Client: The target is a bacterial plasmid stabilization system protein: MNVEVLDEARLDIAEGVAFYDHQSDGAGDYFFERIFDDIDALKDTAGIHETHFGFHRKIASRHPYLIYYRIIGTGVEVVAVLDGRGRPSDIEVVLRRR

The starting nanobody, numbered sequentially, is: EVKLVESGGGLVQPGGSLRLSCAASGFKIWFYSMGWYRQTPGKQRDLVADINYRGKTNYGDSVKGRFTISRDNTKNTVYLQMNSLKPEDTAVYYCARRDRIISRNYAYWGQGTQVTVSS

Here is the predicted structure of the unmutated complex.
């Protein structure tokens, strides 16, 4: 399966990178690499994750982040990469715009 | 299939300019560090320029101030603007995708495009 990351999800990842950079030098790069690995794995694992708010939800392996995706034809679209420590209602609002 | 196709090479006079393009398919370039390397016969490939996922650029000492790497994520294409070209810039120029931070292997290379700087 091909994995596409929507522009909005790309911006979500950039925001996470900035958040972790403020915590310590190099933390943003580490976050990016771990999120990259989780997203890349969807080429083999897409569809196994339960749905939340109408999207499949993968829990990131090393950070308290949630990767939301959908399957479209033979491809995967990552629609959001969000801090899982936030309120679920805020996540639902974000996903409705996606 | 990951594919990188370079274009824009050619013959140019000293002091001239060229713009190289690297069209990528099979992946999204913004996810990766992308780079330009060059090789003359009998030598290893040397870094010319790279650009990472944040858009941060890095240049080889011999090209700083003359060459500019850029990318267009909507066209999935990486560029190398080469100004003030010198005969020593003559080489085959390769586009490459760098692997993840943990692995420093350059897993994918284009076929190369020849740049020749001569009078």
């Amino acid at each position: 399966m091909n994995v596409e990351v929507l522009d909005e999800a790309r911006l979500d990842i950039a925001e996470g990178v900035a958040f972790y950079d403020h915590q310590s030098d190099g933390a943003g790069d580490y976050f990016f690499e771990r999120i990259f690995d989780d997203i890349d794995a969807l080429k083999d694992t897409a569809g196994i994750h339960e749905t939340h708010f109408g999207f499949h939800r993968k829990i990131a392996s090393r950070h308290p982040y949630l990767i939301y995706y959908r399957i479209i034809g033979t491809g995967v679209e990552v629609v959001a990469v969000l801090d899982g420590r936030g309120r679920p209602s805020d996540i639902e609002v974000v996903l409705r715009r996606r | 299939e990951v594919k990188l196709v370079e274009s824009g090479g050619g013959l140019v006079q000293p002091g001239g300019s060229l713009r190289l393009s690297c069209a990528a398919s099979g992946f999204k370039i913004w996810f990766y560090s992308m780079g330009w390397y060059r090789q003359t016969p009998g030598k290893q490939r040397d870094l010319v320029a790279d650009i990472n996922y944040r858009g941060k650029t890095n240049y080889g000492d011999s090209v700083k101030g003359r060459f500019t790497i850029s990318r267009d994520n909507t066209k999935n294409t990486v560029y190398l603007q080469m100004n003030s070209l010198k005969p020593e810039d003559t080489a085959v120029y390769y586009c490459a995708r760098r692997d993840r931070i943990i692995s420093r292997n350059y897993a994918y290379w284009g076929q190369g495009t020849q740049v020749t700087v001569s009078s």

Consultant: All structures and binding effects here are computed, and would need experiments to confirm them.

Client: The first round is W30->Q/R54->H/I101->Y. On the target, W30 touches V5 and R10, R54 forms salt bridges with D21 and D29, and I101 meets E33. What happens?

Consultant: Predicted binding is reduced, so the start remains the parent sequence. No reliable pose emerges to show why.

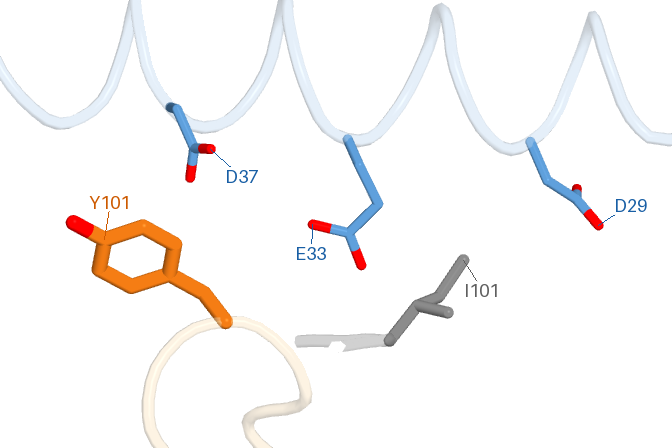
I101->Y overlaid on the earlier pose near target D29, E33 and D37, with the old side chain gray, the new orange and target residues blue. In every panel, a dashed line is a polar contact in that particular model; the discussion ignores those that don't recur across predictions.

Client: What about W30->E/Y53->V/I101->Y? Y53 hydrogen-bonds to target D29 and rests against F32.

Consultant: This is disfavored by the calculation. The binder's placement is uncertain, though losing the rings at 30 and 53 may cost packing.

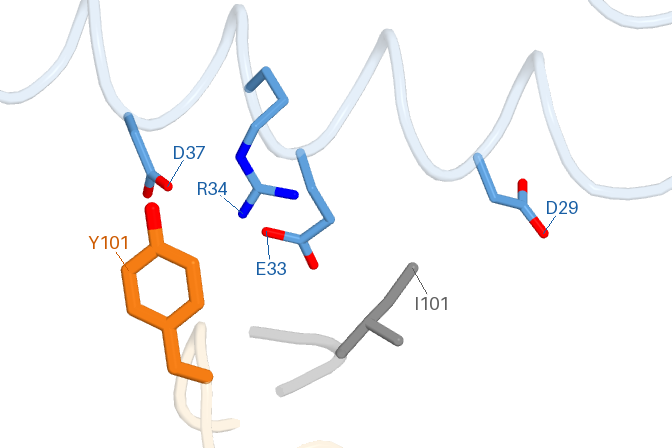
I101->Y overlaid on the earlier pose near target D29, E33, R34 and D37.

Client: And I101->P/I102->L in CDR3? I101 touches target E33, while I102 has no stable contact.

Consultant: The predicted effect is strongly positive, and both mutations enter the parent sequence. P101 lies against target F32 and F36, and L102 reaches D29 and E33. Proline may shape the loop to fit this helix, but the mutations' contributions cannot be separated.

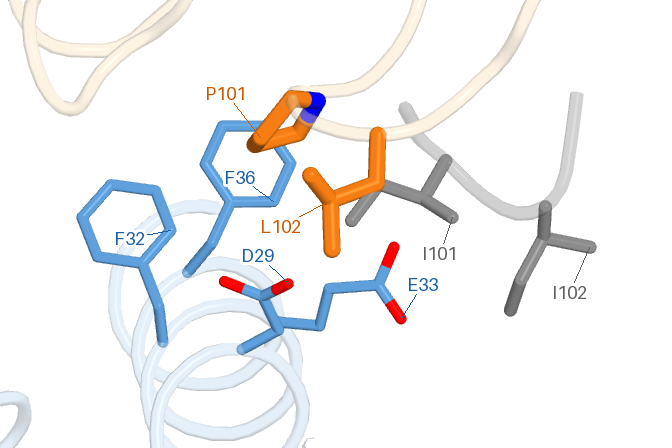
I101->P/I102->L near target D29, F32, E33 and F36, with the old binder overlaid on the new pose.

Client: In CDR1, K28 now leans on target E4. How does K28->D fare?

Consultant: It is predicted to boost binding and is kept. D28 forms a salt bridge with target R10, and binder W30 and F31 gain target I13 while losing V5 and I39, respectively. Removing a positive charge near R10 plausibly helps.

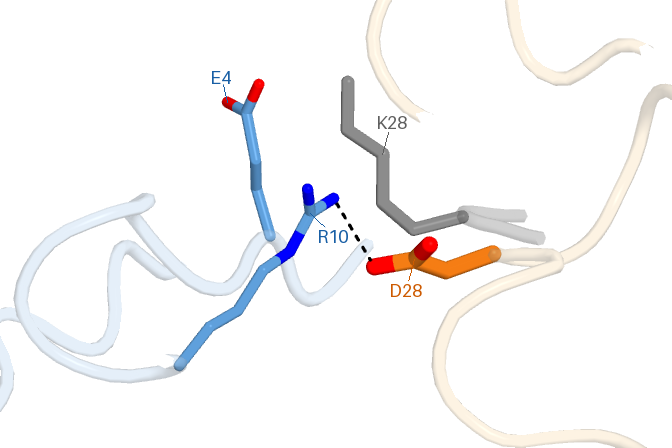
K28->D with target E4 and R10.

Client: F31 sits among target V5, I13, F32 and F36. What does F31->T do?

Consultant: Predicted binding is sharply reduced. Threonine reaches only F36, and binder D28 loses its salt bridge. A small polar side chain probably leaves this hydrophobic patch unfilled.

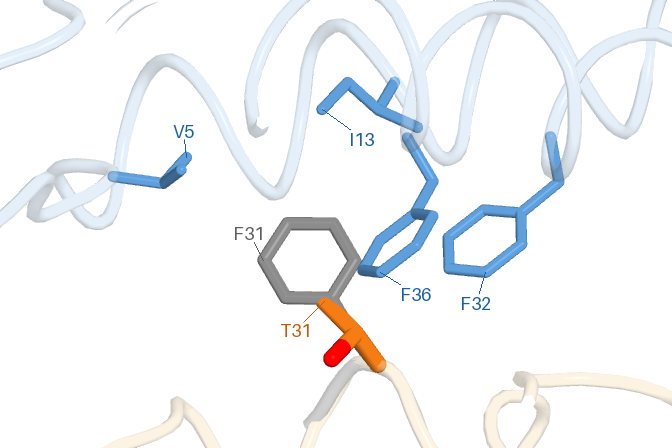
F31->T with target V5, I13, F32 and F36.

Client: How about Y53->W/R54->L in CDR2, where Y53 contacts target D29 and F32, and R54 pairs with D21 and D29?

Consultant: The predicted effect is negative. W53 covers target A14, V17 and F32, but L54 finds no lasting partner. Losing the polar bonds to the aspartates likely outweighs the added packing.

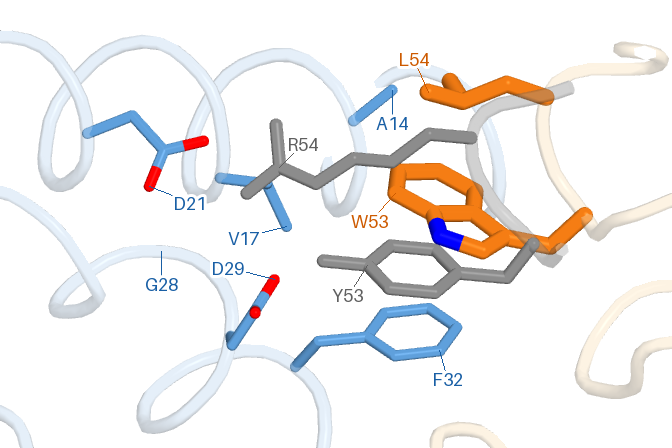
Y53->W/R54->L with target A14, V17, D21, D29 and F32.

Client: Consider W30->F/F31->T/S33->A. W30 touches target R10, I13 and F32, F31 fills the hydrophobic patch, and S33 has no regular partner.

Consultant: The calculation strongly disfavors it. F30 preserves those contacts and A33 adds none, while T31 again holds only target F36, which is probably the main problem.

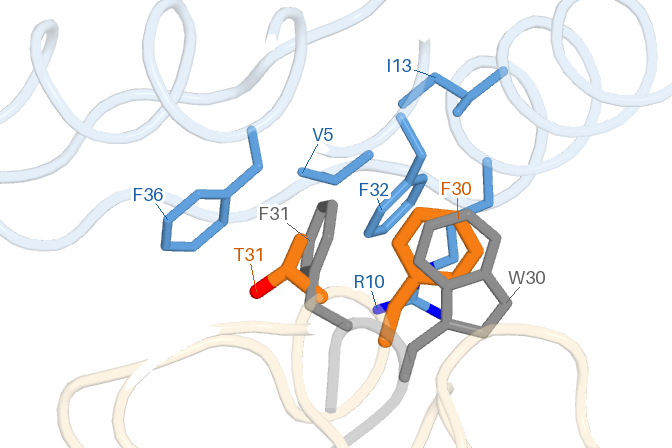
F31->T/W30->F with target V5, R10, I13, F32 and F36.

Client: And D28->V/W30->F/R98->A? D28 pairs with target R10, W30 touches R10, I13 and F32, and R98 makes no consistent contact.

Consultant: Predicted binding is greatly improved, making this the parent sequence. V28 only grazes the target strand from V3 to V5, F30 retains tryptophan's partners, and A98 has none. Binder Y53 gains target V17, while framework N73 meets R10 and T74 hydrogen-bonds to D7. The binder may settle in more snugly, though this round credits no single mutation.

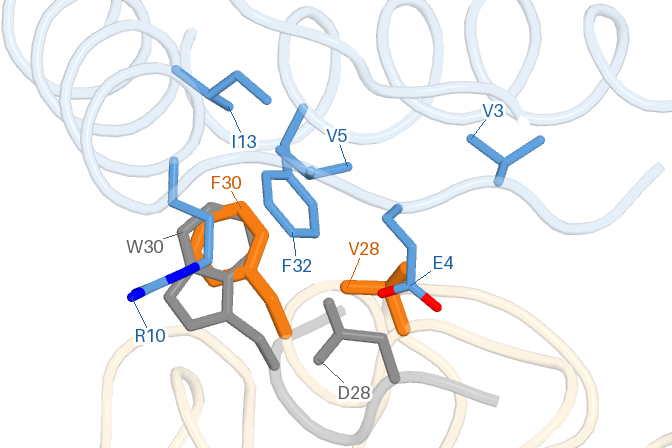
W30->F/D28->V with target V3, E4, V5, R10, I13 and F32.

Client: What of F31->W/R54->Y/P101->V? F31 occupies the hydrophobic patch, R54 bridges the target aspartates, and P101 meets target F32 and F36.

Consultant: That is predicted to be very harmful. W31 additionally reaches target I35 and I39, and V101 keeps proline's partners, but Y54 trades the salt bridges for target V17. Binder Y53 and T74 also let go of V17 and D7. Lost charge pairing and crowding may both contribute.

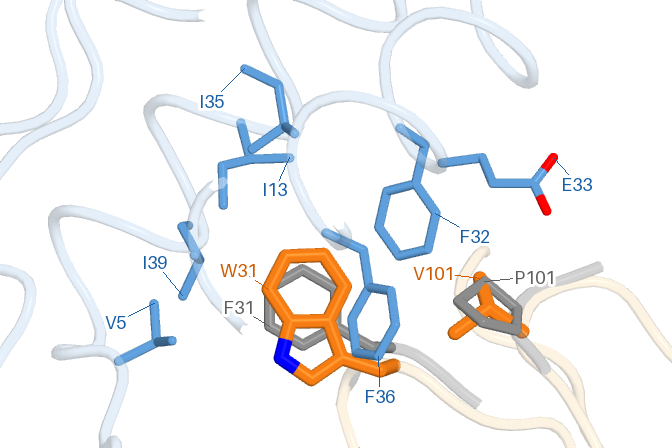
F31->W/P101->V with target V5, I13, F32, I35, F36 and I39.

Client: Binder Y32 rests on target F36. What follows from Y32->R?

Consultant: It is predicted to diminish binding. Arginine still touches F36, but other contacts shift, and binder F31 loses target V5. A ring may suit F36 better than a flexible, charged chain.

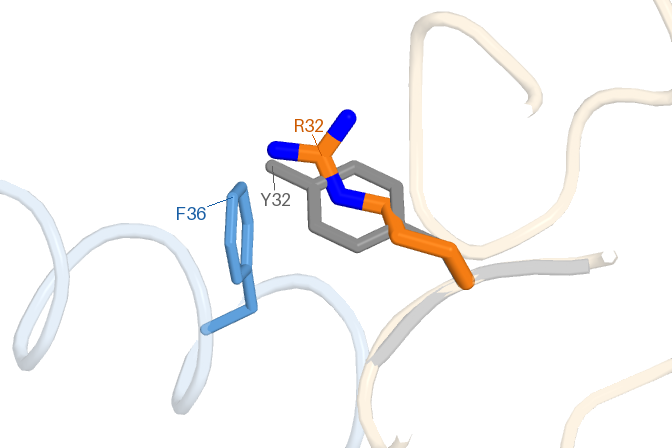
Y32->R with target F36.

Client: Next is Y53->L/R54->K. Y53 contacts target V17, D29 and F32, and R54 pairs with D21 and D29.

Consultant: The predicted effect is strongly negative. Lysine preserves the salt bridges, but leucine retains only F32, so I suspect the missing tyrosine. Binder T74 and R100 also lose their bonds to target D7 and E33.

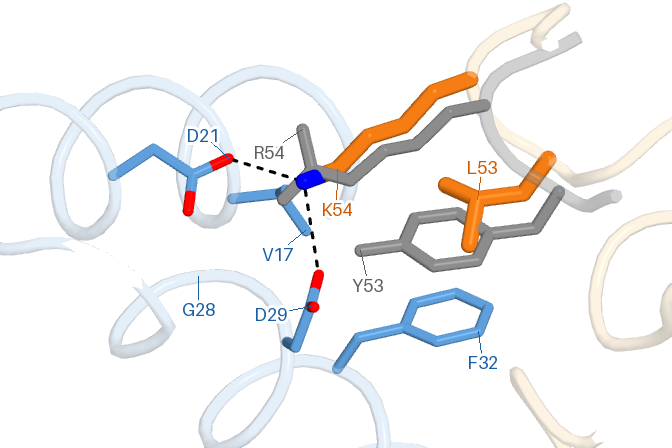
R54->K/Y53->L with target V17, D21, D29 and F32.

Client: How does F30->W/F31->L/Y32->R compare? Together, the old rings cover target V5, R10, I13, F32 and F36.

Consultant: Predicted binding is reduced. R32 adds a salt bridge to target D40, and W30 takes over V5 from position 31, but neither W30 nor L31 reaches target I13. The new charge pair apparently cannot offset poorer packing.

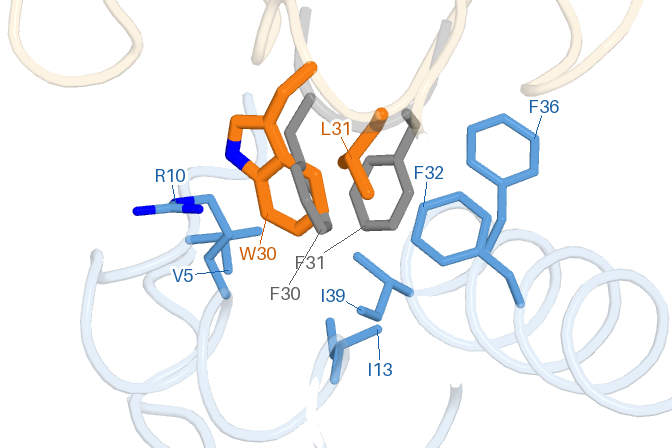
F31->L/F30->W with target V5, R10, I13, F32, F36 and I39.

Client: And V28->D/F30->W/F31->R? V28 brushes the target strand, while F30 and F31 span target R10 and the hydrophobic patch.

Consultant: This is heavily disfavored by the calculation. D28 has no stable partner this time, W30 swaps target I13 for V5, and R31 keeps only F36 while pairing with target D40. A charged side chain seems ill suited to covering the patch.

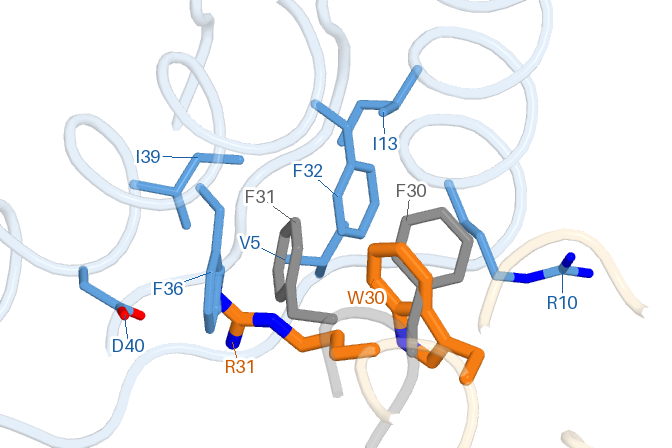
F31->R/F30->W with target V5, R10, I13, F32, F36 and D40.

Client: What about Y53->L alone, replacing the tyrosine against target V17, D29 and F32?

Consultant: It is predicted to diminish binding greatly. Leucine holds only F32, and binder T74 loses target D7. Tyrosine's ring and hydroxyl seem to match this partly oily, partly acidic surface, and their loss could explain the Y53->L/R54->K result.

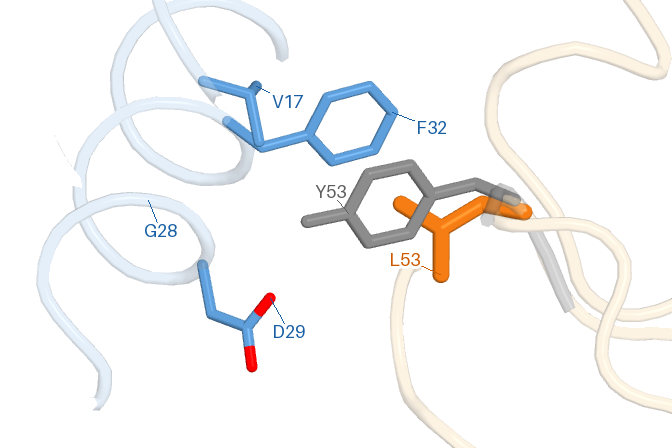
Y53->L with target V17, G28, D29 and F32.

Client: Take F30->N/R54->L/R100->K. F30 touches target R10, I13 and F32, R54 bridges the aspartates, and R100 pairs with target E33 near the like-charged R34.

Consultant: Predicted binding is much reduced. Without a dependable pose, I can only suspect the loss of the ring at 30 and the charge at 54.

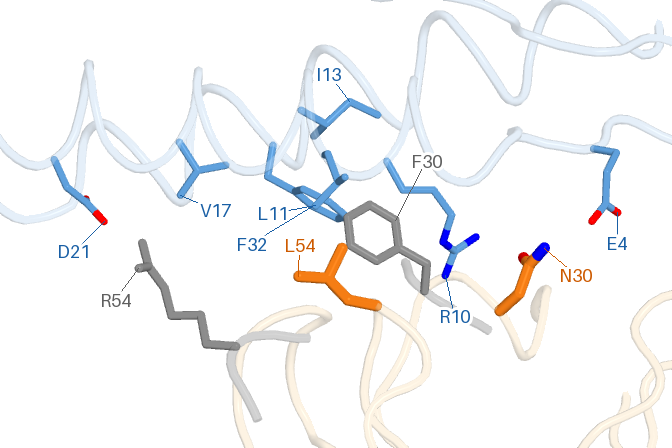
F30->N/R54->L with target R10, I13, V17, D21 and F32.

Client: And F30->W by itself, at the contact with target R10, I13 and F32?

Consultant: The predicted effect is negative. Tryptophan has the same partners, and binder T74 loses its packing against target D7, so the contacts explain little. The smaller ring may fit better, suggesting it contributes to the gain from D28->V/W30->F/R98->A.

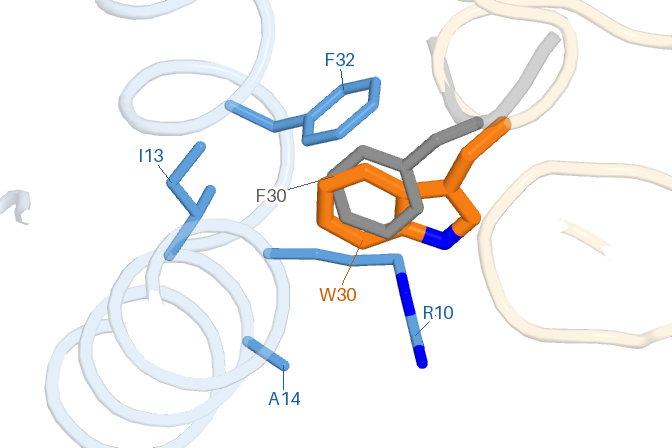
F30->W with target R10, I13, A14 and F32.

Client: How about F31->W/Y32->M/R100->S? F31 fills the patch, Y32 touches target F36, and R100 pairs with target E33.

Consultant: The combination is predicted to be harmful. W31 extends to target I35 and I39 and M32 keeps F36, but S100 loses the salt bridge and binder T74 leaves target D7. Broader contact at 31 apparently does not compensate.

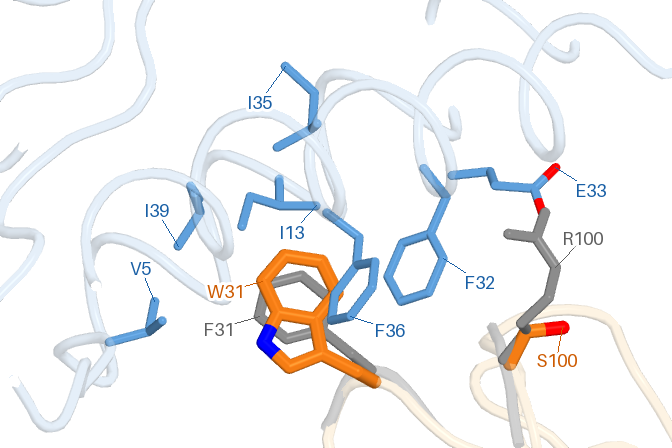
F31->W/R100->S with target V5, I13, F32, E33, I35, F36 and I39.

Client: What happens with F30->N/Y32->L/P101->F? F30 meets target R10, I13 and F32, Y32 meets F36, and P101 meets F32 and F36.

Consultant: The calculation strongly disfavors it. The binder docks differently: the N30 backbone hydrogen-bonds to target R10, L32 also touches R10, and F101 covers target V5, R10, F32 and F36. The relocated ring probably cannot replace the original CDR1 packing.

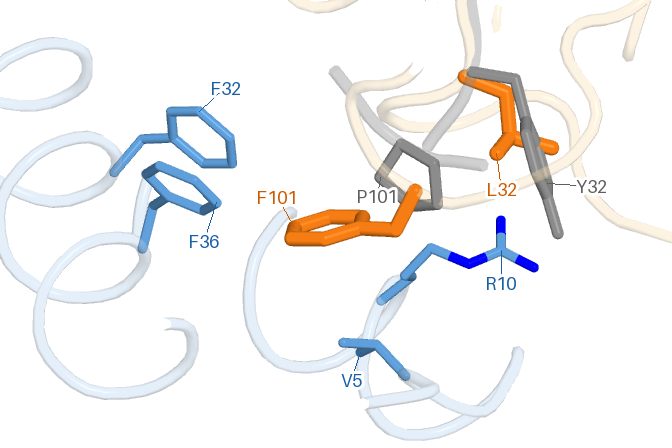
P101->F/Y32->L near target V5, R10, F32 and F36, with the old binder overlaid on the new pose.

Client: And F30->R/Y32->R/R100->L? F30 lies against target R10, I13 and F32, Y32 against F36, and R100 pairs with E33.

Consultant: Predicted binding is severely reduced, and no trustworthy pose results. Arginine at 30 might repel target R10, while leucine at 100 cannot form a salt bridge.

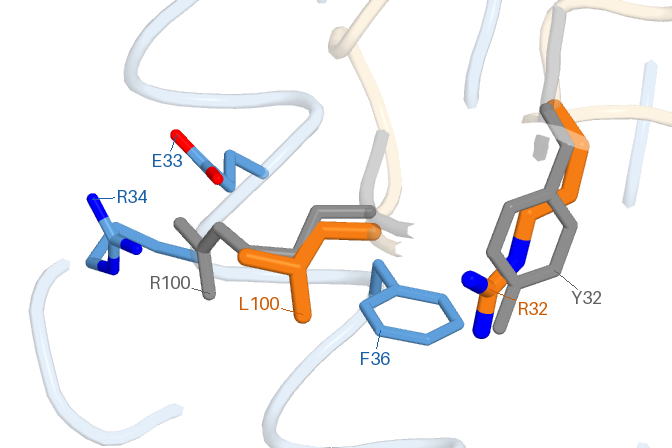
R100->L/Y32->R overlaid on the earlier pose near target E33, R34 and F36.

Client: Which design ranks best overall?

Consultant: The one carrying K28->V/W30->F/R98->A/I101->P/I102->L. Its predicted binding is greatly improved over the start, and its interface is modelled with confidence: EVKLVESGGGLVQPGGSLRLSCAASGFVIFFYSMGWYRQTPGKQRDLVADINYRGKTNYGDSVKGRFTISRDNTKNTVYLQMNSLKPEDTAVYYCARADRPLSRNYAYWGQGTQVTVSS

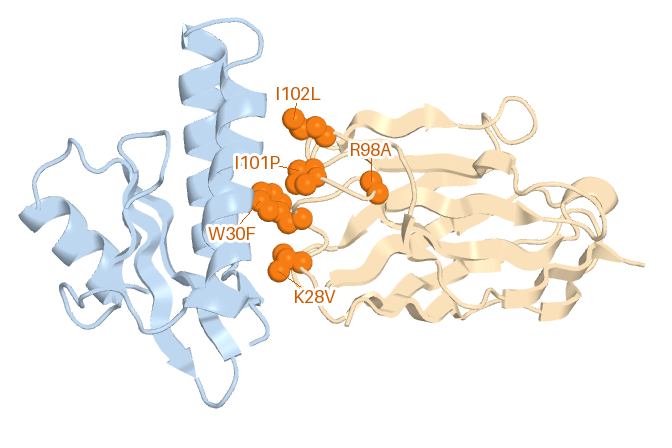
The whole final complex, with the target pale blue, the binder pale orange and side chains that differ from the start as orange spheres.

Client: What does this target want from a binder?

Consultant: The predictions favor aromatic rings over target V5, I13, F32 and F36: phenylalanine at binder positions 30 and 31, and tyrosine at 32. Beside them, they favor tyrosine at 53, which combines packing with a hydrogen bond to target D29, and the P101 and L102 pair against the same helix. Positive residues at 54 and 100 complement target D21, D29 and E33, although neither position is varied alone. Framework N73 and T74 add modelled contacts with target R10 and D7.

The calculations argue against lysine at 28, tryptophan at 30, small polar or charged replacements for the CDR1 rings, and leucine at 53. A new salt bridge is not predicted to pay when it comes at the cost of that central packing.